# A minibinder against a TP901-1 family phage tail protein

The target is a phage major tail protein of the TP901-1 family, from Thermoactinomycetaceae.

Target sequence: MASNKVAGVDILLYVNTGDSDTPNFVTLGGQGDATLNRGAEEVDVSAKTDGNGYGDFLPGRKSWSVECEGFIVDGDAAYEQLETKYEARESVQIELRMPSGKIYEGEVVITEFPMEFPQDDGATFSLTLQGRGPLTTTPAA

Starting binder: SPEEEFEKKIEGSYKAFEKFMEKQRKKFKAKGNPSEKDWKEHEKKMKVFERRFEEFIKKEIEEFKRENQ

Structure prediction before any mutation:
């Protein structure tokens, strides 16, 4: 499987807190690192070609996921939206915005959302988002 | 009161941020035998987190003032 990782502290995760018709993308206030994982499955076509003893493959289905960690900000709208969608087992629209203005956009399912809630201490989170359908790219202006 | 709720929110945000930063420092220390490149990347990352938090706090203060004028 061919894969491509995009990571960095300069990537900002945005969450749609509005509707699909009237989106309202807001940044996640306590975010730290974000990592975009992209991959492609391989389709084995060796039976169609003579590879002289080597496999012959074409690209198959693409997949993507996002990992993010950070700290919990009380009352953060993006955080609350993620909690709501996680509990409801619903997907949510997100964007990853680059400093250049490039935007990756897609729908995700929240697969892991562990949180630490120590008494009288600040709280941190980890977040794993599995892409659901295409990841669209808007080039920098 | 709105003022008391806002102050509590800001205090909580500082606590959460400091815990996150401590976690990052511990993760870096646990790496062991860091190179000069590793130190530079760590310092850059920590500065980005600090800048991001300061911008978040500034935005929260501005929003509170707007809503309570």
């Amino acid at each position: 499987m061919a894969s491509n990782k995009v990571a960095g502290v300069d990537i900002l995760l945005y969450v749609n807190t509005g509707d699909s018709d009237t989106p309202n993308f807001v940044t996640l206030g306590g975010q730290g690192d974000a990592t975009l994982n992209r991959g492609a499955e391989e389709v084995d076509v060796s039976a169609k070609t003579d590879g002289n003893g080597y496999g012959d493959f074409l690209p198959g289905r693409k997949s993507w996921s996002v990992e993010c960690e950070g700290f919990i900000v009380d009352g953060d709208a993006a955080y609350e939206q993620l909690e709501t969608k996680y509990e409801a087992r619903e997907s949510v629209q997100i964007e990853l915005r680059m400093p250049s203005g490039k935007i990756y956009e897609g729908e995700v399912v929240i697969t892991e959302f562990p949180m630490e809630f120590p008494q009288d201490d600040g709280a941190t989170f980890s977040l794993t988002l599995q892409g659901r359908g295409p990841l669209t790219t808007t080039p920098a202006a | 009161s709105p003022e008391e709720e806002f102050e509590k929110k800001i205090e909580g945000s500082y606590k959460a941020f400091e815990k996150f930063m401590e976690k990052q420092r511990k993760k870096f220390k646990a790496k062991g035998n860091p190179s000069e490149k590793d130190w530079k990347e760590h310092e850059k990352k920590m500065k980005v987190f600090e800048r991001r938090f300061e911008e978040f706090i500034k935005k929260e203060i501005e929003e509170f003032k707007r809503e309570n004028q």

Nothing here has been measured: the structures and the effects on binding are all computed predictions.

## Helix 1 beside the target's Asp74 loop

The first mutant has arginine in place of the binder's Gly12 and tyrosine in place of Ser13: by prediction, probably a better binder. Gly12 has no lasting contact, and Ser13 only grazes the target's Phe71 and Val73. Now Arg12 forms a salt bridge with target Asp74, while Tyr13 lies against Phe71 and Val73 and hydrogen-bonds to the Asp74 backbone. The longer side chains seem to reach a loop the small ones leave unused, though we cannot divide the credit. Both swaps enter the template, the best design so far, from which each new mutant is made and against which it is judged.

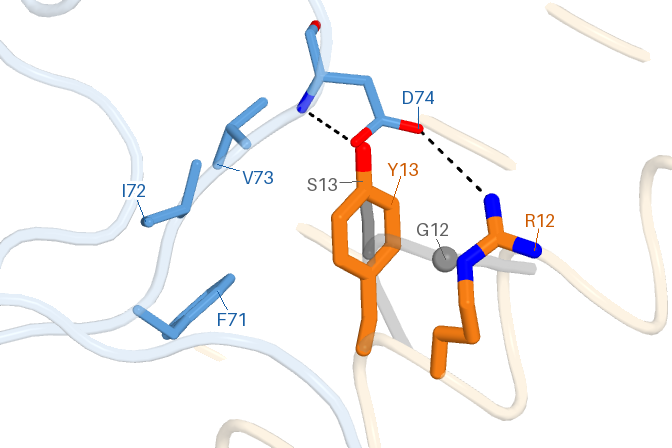
Tyrosine for Ser13 and arginine for Gly12 beside target Phe71, Val73 and Asp74, with old side chains gray, new ones orange and target residues blue. The close-ups each come from a single predicted structure, whose polar contacts are dashed; the description keeps to bonds found in a majority of the models.

## Both helices around the target's Glu69, Phe71 and Gly32

For arginine in place of Gln24 together with tyrosine in place of Phe56, the binding prediction is a loss. In the template, Gln24 on helix 1 hydrogen-bonds to target Glu69, and Phe56 on helix 2 rests on target Phe71 and Val73. The mutant cannot be placed reliably on the target, so there are no new contacts to show which swap hurts.

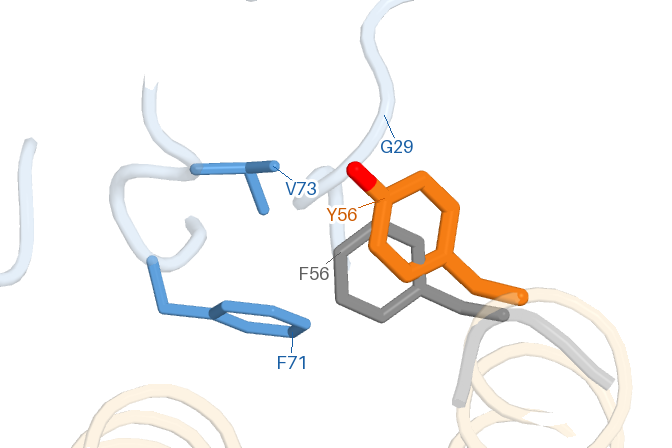
Tyrosine in place of Phe56, with target Gly29, Phe71 and Val73.

In the mutant with methionine in place of Lys27, the binder's predicted hold is weaker. Lys27, on helix 1, forms a salt bridge with target Glu69. Methionine is similarly long and flexible but uncharged, so the missing charge is the likely cause, although the mutant's position is too uncertain to confirm it.

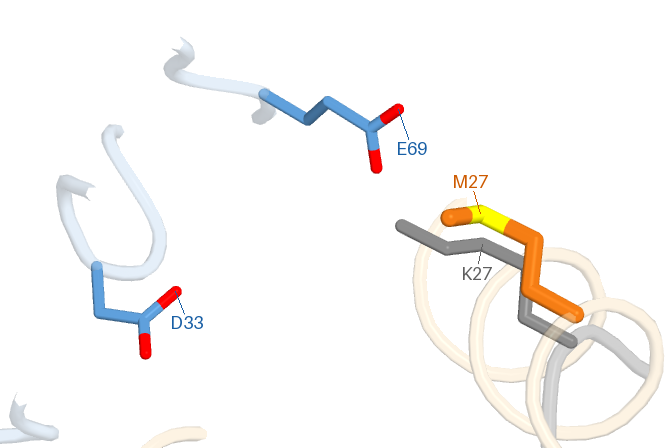
Methionine in place of Lys27, with target Asp33 and Glu69.

With methionine in place of Phe20 and leucine in place of Phe53, computed binding weakens. Phe20 on helix 1 covers the target's Gly32, Glu69 and Gly70, while Phe53 on helix 2 meets its Phe71. Glycines leave backbone exposed, and a flat ring may suit that surface better than a flexible chain. No dependable complex emerges, however, and either swap could be responsible.

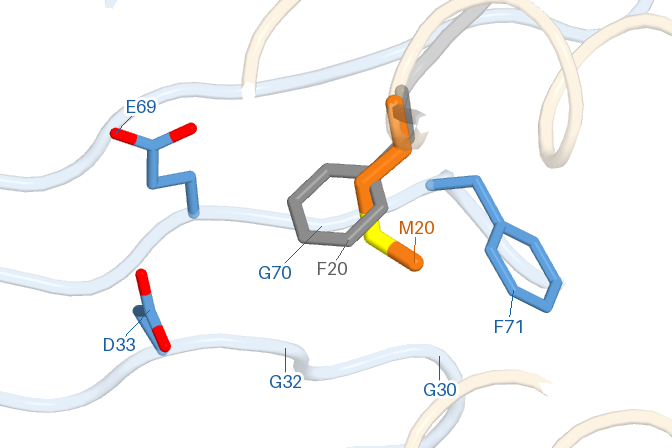
Methionine in place of Phe20, with target Gly32, Glu69, Gly70 and Phe71.

Lysine in place of Arg52, with tyrosine in place of Phe56, is expected to make a far worse binder. Arg52, on helix 2, pairs with target Asp10 and hydrogen-bonds to the backbone of target Gly32. Lysine keeps the charge but lacks the broad guanidinium group that can serve several partners, and tyrosine adds a hydroxyl to a ring with nonpolar neighbours. Either might matter, but the mutant has no trustworthy bound structure to inspect.

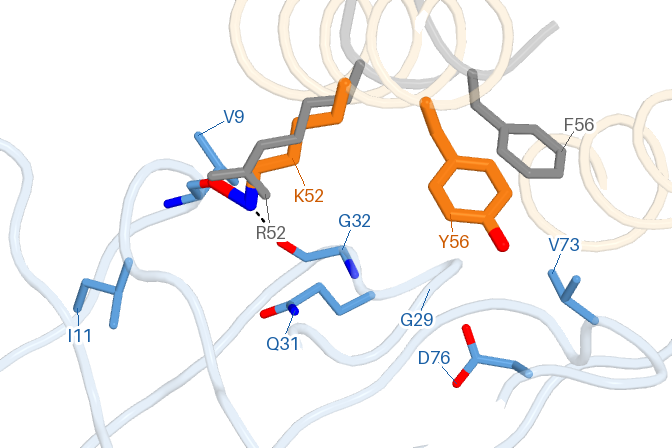
Lysine for Arg52 and tyrosine for Phe56, with target Val9, Gln31, Gly32 and Val73.

## Helix 1 between the target's Ile72 and Ala123

The prediction for asparagine in place of Ala16 is a large gain in binding. Alanine simply touches target Phe71 and Gly122. Asparagine keeps those contacts, reaches target Ala123, and hydrogen-bonds to the backbones of Ile72 and Ala123. Its short amide, both donor and acceptor, appears well sized to link these two target loops. Nearby, the binder's Tyr13 settles against target Asp74, and its Lys19 leaves target Pro118 for a salt bridge with Asp121. Asn16 joins the template.

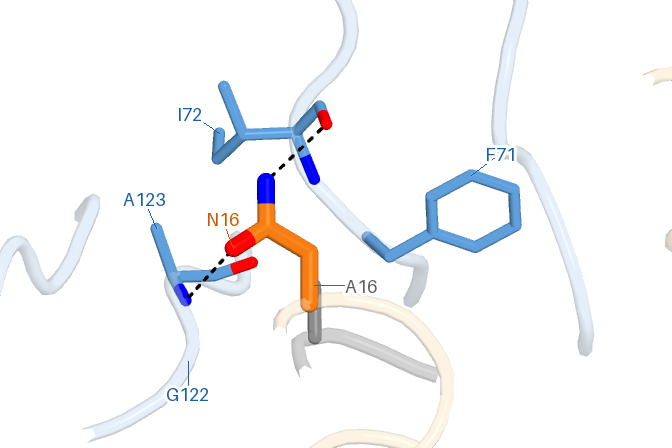
Asparagine in place of Ala16, with target Phe71, Ile72, Gly122 and Ala123.

## Helix 2 at the target's Asp10 and Asp33

In the mutant with arginine in place of Val48 and tyrosine in place of Phe49, the modelled grip on the target is stronger. Val48 touches only target Val9, whereas Arg48 forms salt bridges with target Asp10 and Asp33. Tyr49 also gives up Val9, but keeps its ring on target Gly32 and Asp33 and adds a hydrogen bond to the Asp33 backbone.

The neighbours rearrange too: the binder's Lys45 loses its salt bridge to Asp33, while Arg52 gains one and trades a backbone hydrogen bond at target Val9 for one at Gln31. This acidic patch seems to reward polar partners, though neither swap is tested alone. Both pass into the template.

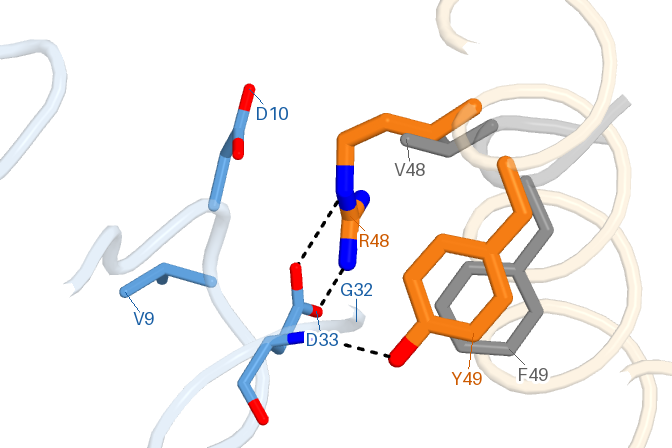
Tyrosine for Phe49 and arginine for Val48, with target Val9, Asp10, Gly32 and Asp33.

## Hydrogen bonds to the target's loops

With phenylalanine in place of Tyr13 and asparagine in place of Lys19, predicted binding weakens. Lacking the hydroxyl, Phe13 stays on target Val73 but loses Asp74, backbone hydrogen bond included. Asn19 still lies against target Asp121, Gly122 and Thr124, but exchanges the Asp121 salt bridge for a hydrogen bond to the Gly122 backbone. Each swap removes a polar link from helix 1, and the new contacts apparently do not compensate.

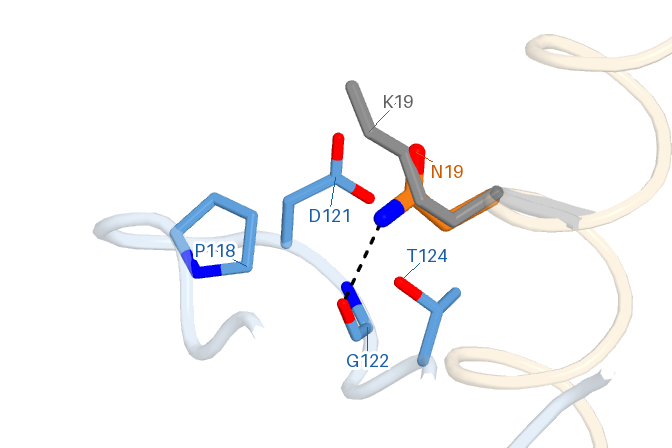
Asparagine in place of Lys19, with target Pro118, Asp121, Gly122 and Thr124.

Lysine in place of Tyr13 and serine in place of Arg52 make what is predicted to be a far worse binder. The first swap removes the ring that lies on target Val73 and Asp74. The second leaves a side chain too short and uncharged to reproduce Arg52's salt bridges with target Asp10 and Asp33. This reasoning rests on the template alone, since the mutant finds no convincing placement.

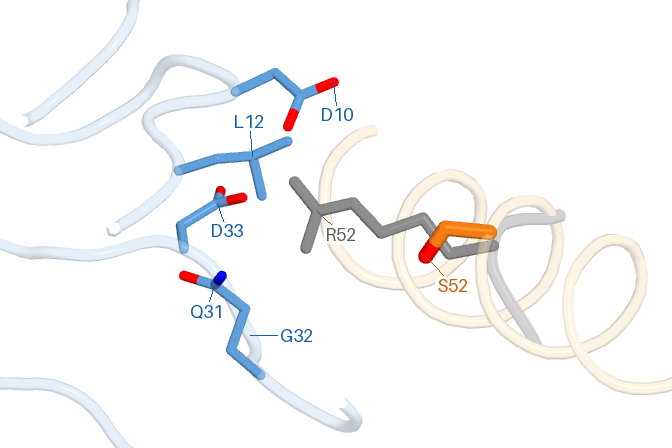
Serine in place of Arg52, overlaid on the template's pose, with target Asp10, Gln31, Gly32 and Asp33.

For glutamine in place of Asn16, the computed result is a large loss of binding. Gln16 touches the same target residues, Phe71, Gly122 and Ala123, and keeps the hydrogen bond to the Ile72 backbone, but loses the one to Ala123. The binder's Tyr13 and Lys19 also lose their close packing with target Asp74 and Asp121, respectively. The extra methylene probably carries the amide past the point where it can link both loops.

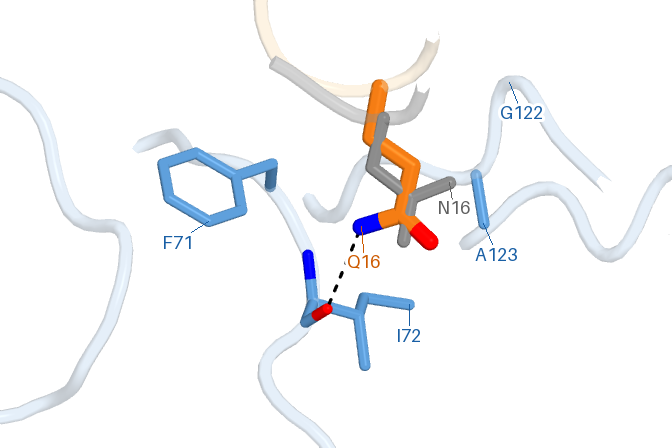
Glutamine in place of Asn16, with target Phe71, Ile72, Gly122 and Ala123.

In the mutant with tyrosine in place of Asn16, the expected hold on the target is weaker. The ring contacts target Phe71, Ile72, Gly122 and Ala123 but makes neither backbone hydrogen bond. Its broader packing may recover part of the loss, which would explain why it costs less than glutamine. Hydrogen bonds alone evidently do not order these side chains; fit seems to matter too.

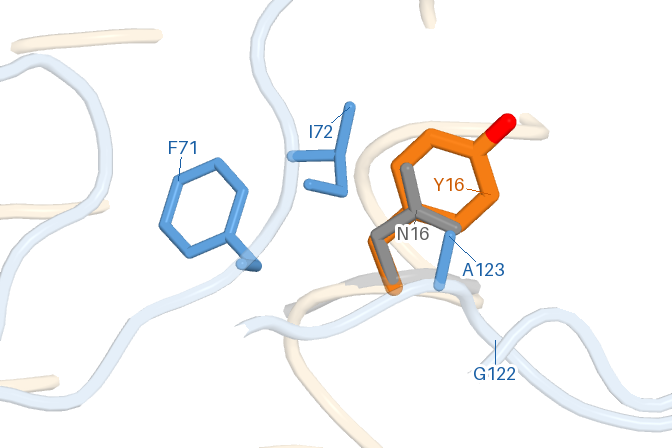
Tyrosine in place of Asn16, with target Phe71, Ile72, Gly122 and Ala123.

With histidine in place of Arg48 and methionine in place of Phe56, modelled binding falls. His48 hydrogen-bonds to target Asp10 and the Val9 backbone, but histidine is mostly neutral, and the salt bridges to Asp10 and Asp33 disappear. The binder's Arg52 loses its Asp10 bridge as well. Met56 keeps target Phe71 but lets go of Val73, so lost charge pairing and lost packing are both plausible causes.

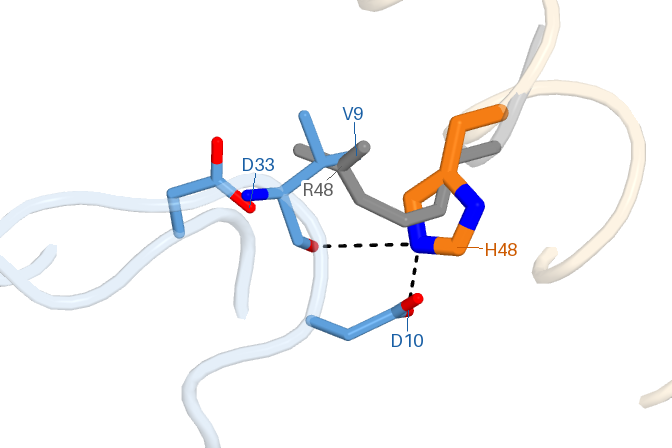
Histidine in place of Arg48, with target Val9, Asp10 and Asp33.

## The surfaces around the target's Phe71 and Asp33

Aspartate in place of Phe17 is, by prediction, probably a neutral change. Both side chains touch target Phe71 from helix 1, and no other contact shifts. Since a small acid can stand in for a large ring, this contact seems to contribute little. With no clear gain, the template keeps Phe17.

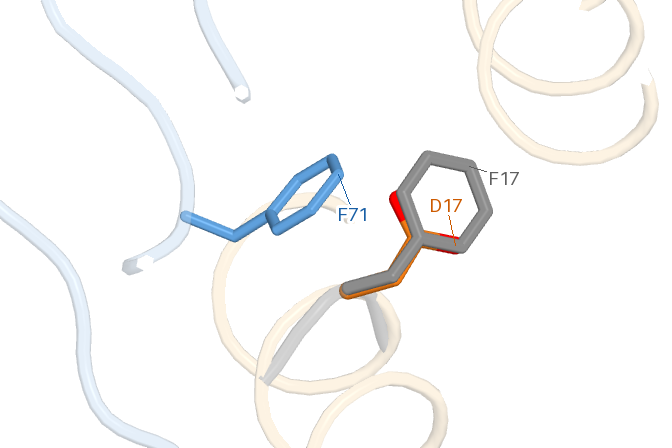
Aspartate in place of Phe17, with target Phe71.

The binding prediction for lysine in place of Tyr49 plus valine in place of Phe56 is a large loss. Lys49 gains a salt bridge with target Asp33 but gives up tyrosine's coverage of Gly32 and Asp33 and its backbone hydrogen bond. Val56 scarcely reaches target Phe71 and Val73. The new charge pair seems a poor exchange for the aromatic surface removed from helix 2.

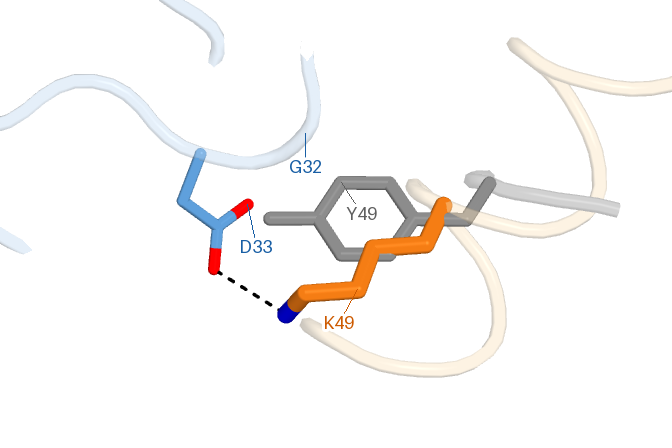
Lysine in place of Tyr49, with target Gly32 and Asp33.

In the mutant with proline in place of Tyr13 and methionine in place of Lys15, the computed hold is weaker. Pro13 only brushes target Phe71, abandoning Val73 and Asp74, and the binder's Phe56 slips off Phe71. Proline may also distort helix 1. Met15 lies against target Asp121 and Gly122 just as lysine does, so the contacts point toward position 13, though removing a positive charge beside Asp121 could contribute.

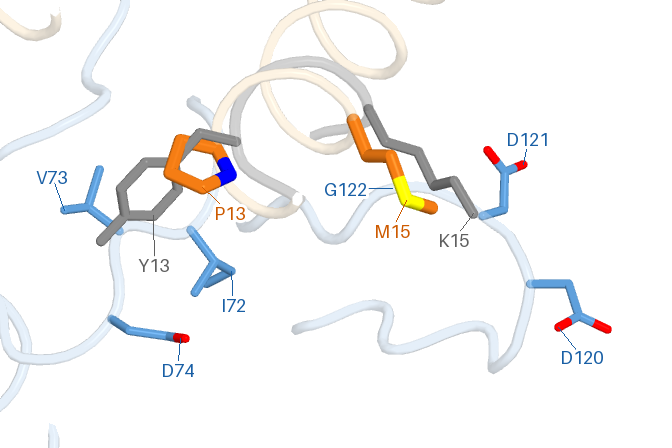
Methionine for Lys15 and proline for Tyr13, with target Val73, Asp74, Asp121 and Gly122.

With glutamate in place of Lys9 and tyrosine in place of Asn16, binding is predicted to weaken. Lys9, on helix 1, is only marginally in contact with target Asp74, and Glu9 finds no stable partner. Tyr16 again offers packing without the hydrogen bonds to the backbones of target Ile72 and Ala123. That swap is unfavorable alone, so it may well account for this result.

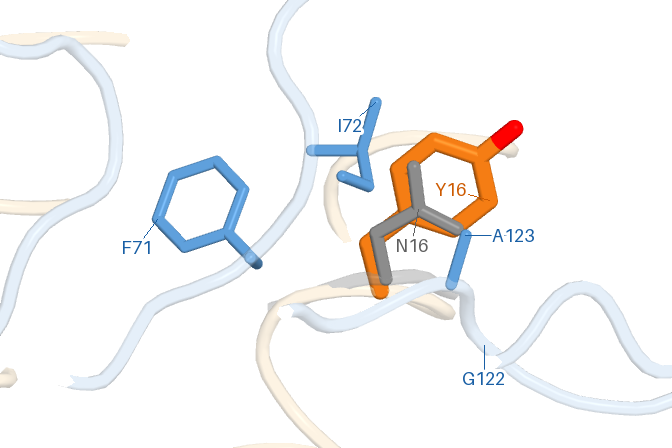
Tyrosine in place of Asn16, beside target Phe71, Ile72, Gly122 and Ala123.

Arginine in place of Tyr49 is expected to give a far worse binder. Like lysine, it forms a salt bridge with target Asp33 while losing the ring's contact with Gly32 and Asp33 and the backbone hydrogen bond. The binder's Arg52 also loses its bond to the backbone of target Gln31. Here the swap stands alone, suggesting that even beside an acid, position 49 is better served by tyrosine than by a positive charge.

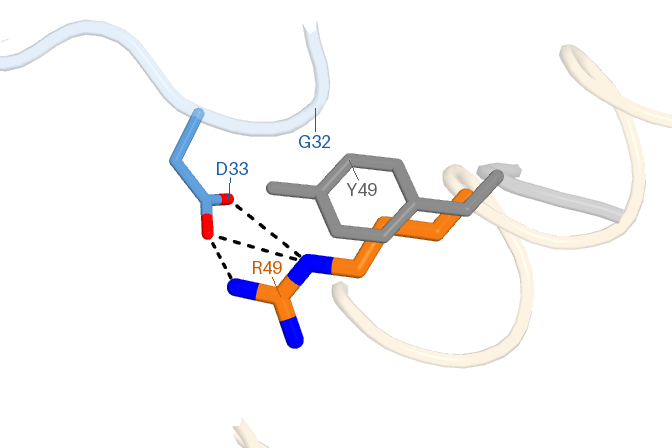
Arginine in place of Tyr49, with target Gly32 and Asp33.

## The interface as a whole

The best design carries Arg12, Tyr13, Asn16, Arg48 and Tyr49. It is predicted to bind far better than the starting binder, and its interface is modelled with confidence.

Final binder: SPEEEFEKKIERYYKNFEKFMEKQRKKFKAKGNPSEKDWKEHEKKMKRYERRFEEFIKKEIEEFKRENQ

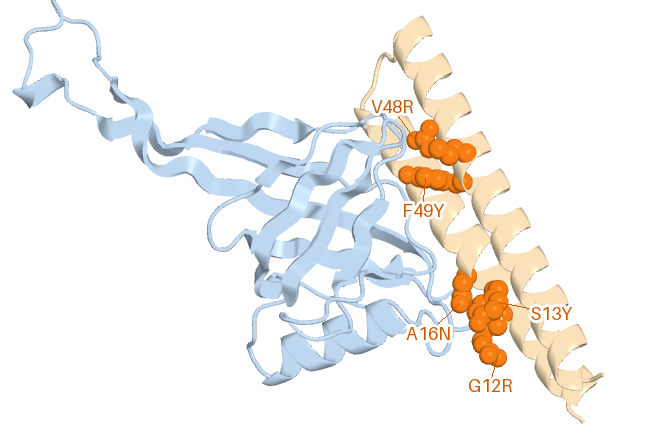
The final complex, with the target pale blue, the binder pale orange and side chains that differ from the start as orange spheres.

On helix 1, the predictions favor side chains that hydrogen-bond to the backbone of the target's loops. The clearest case is asparagine at 16, linking target Ile72 and Ala123. Tyrosine at 13 reaches the backbone of target Asp74, although its support comes from paired swaps. On helix 2, tyrosine at 49 likewise combines ring packing with a bond to the backbone of target Asp33.

Around these, the favored design meets the target's acids with positive charges: Arg12 at Asp74, Lys19 at Asp121, Lys27 at Glu69, and Arg48 and Arg52 at Asp10 and Asp33. Of those, only Lys27 is tested alone. It also keeps Phe20 over the target's Gly32 and Gly70, Phe53 against its Phe71, and Phe56 across its Phe71 and Val73, again on the evidence of paired swaps. Binder position 17 looks more forgiving.

The predictions argue against alanine, glutamine or tyrosine at 16, against losing the charge at 27, and, less directly, against proline at 13 or smaller side chains at 20, 53 and 56. They also disfavor trading the tyrosine at 49 for a basic residue, even though that trade buys a salt bridge.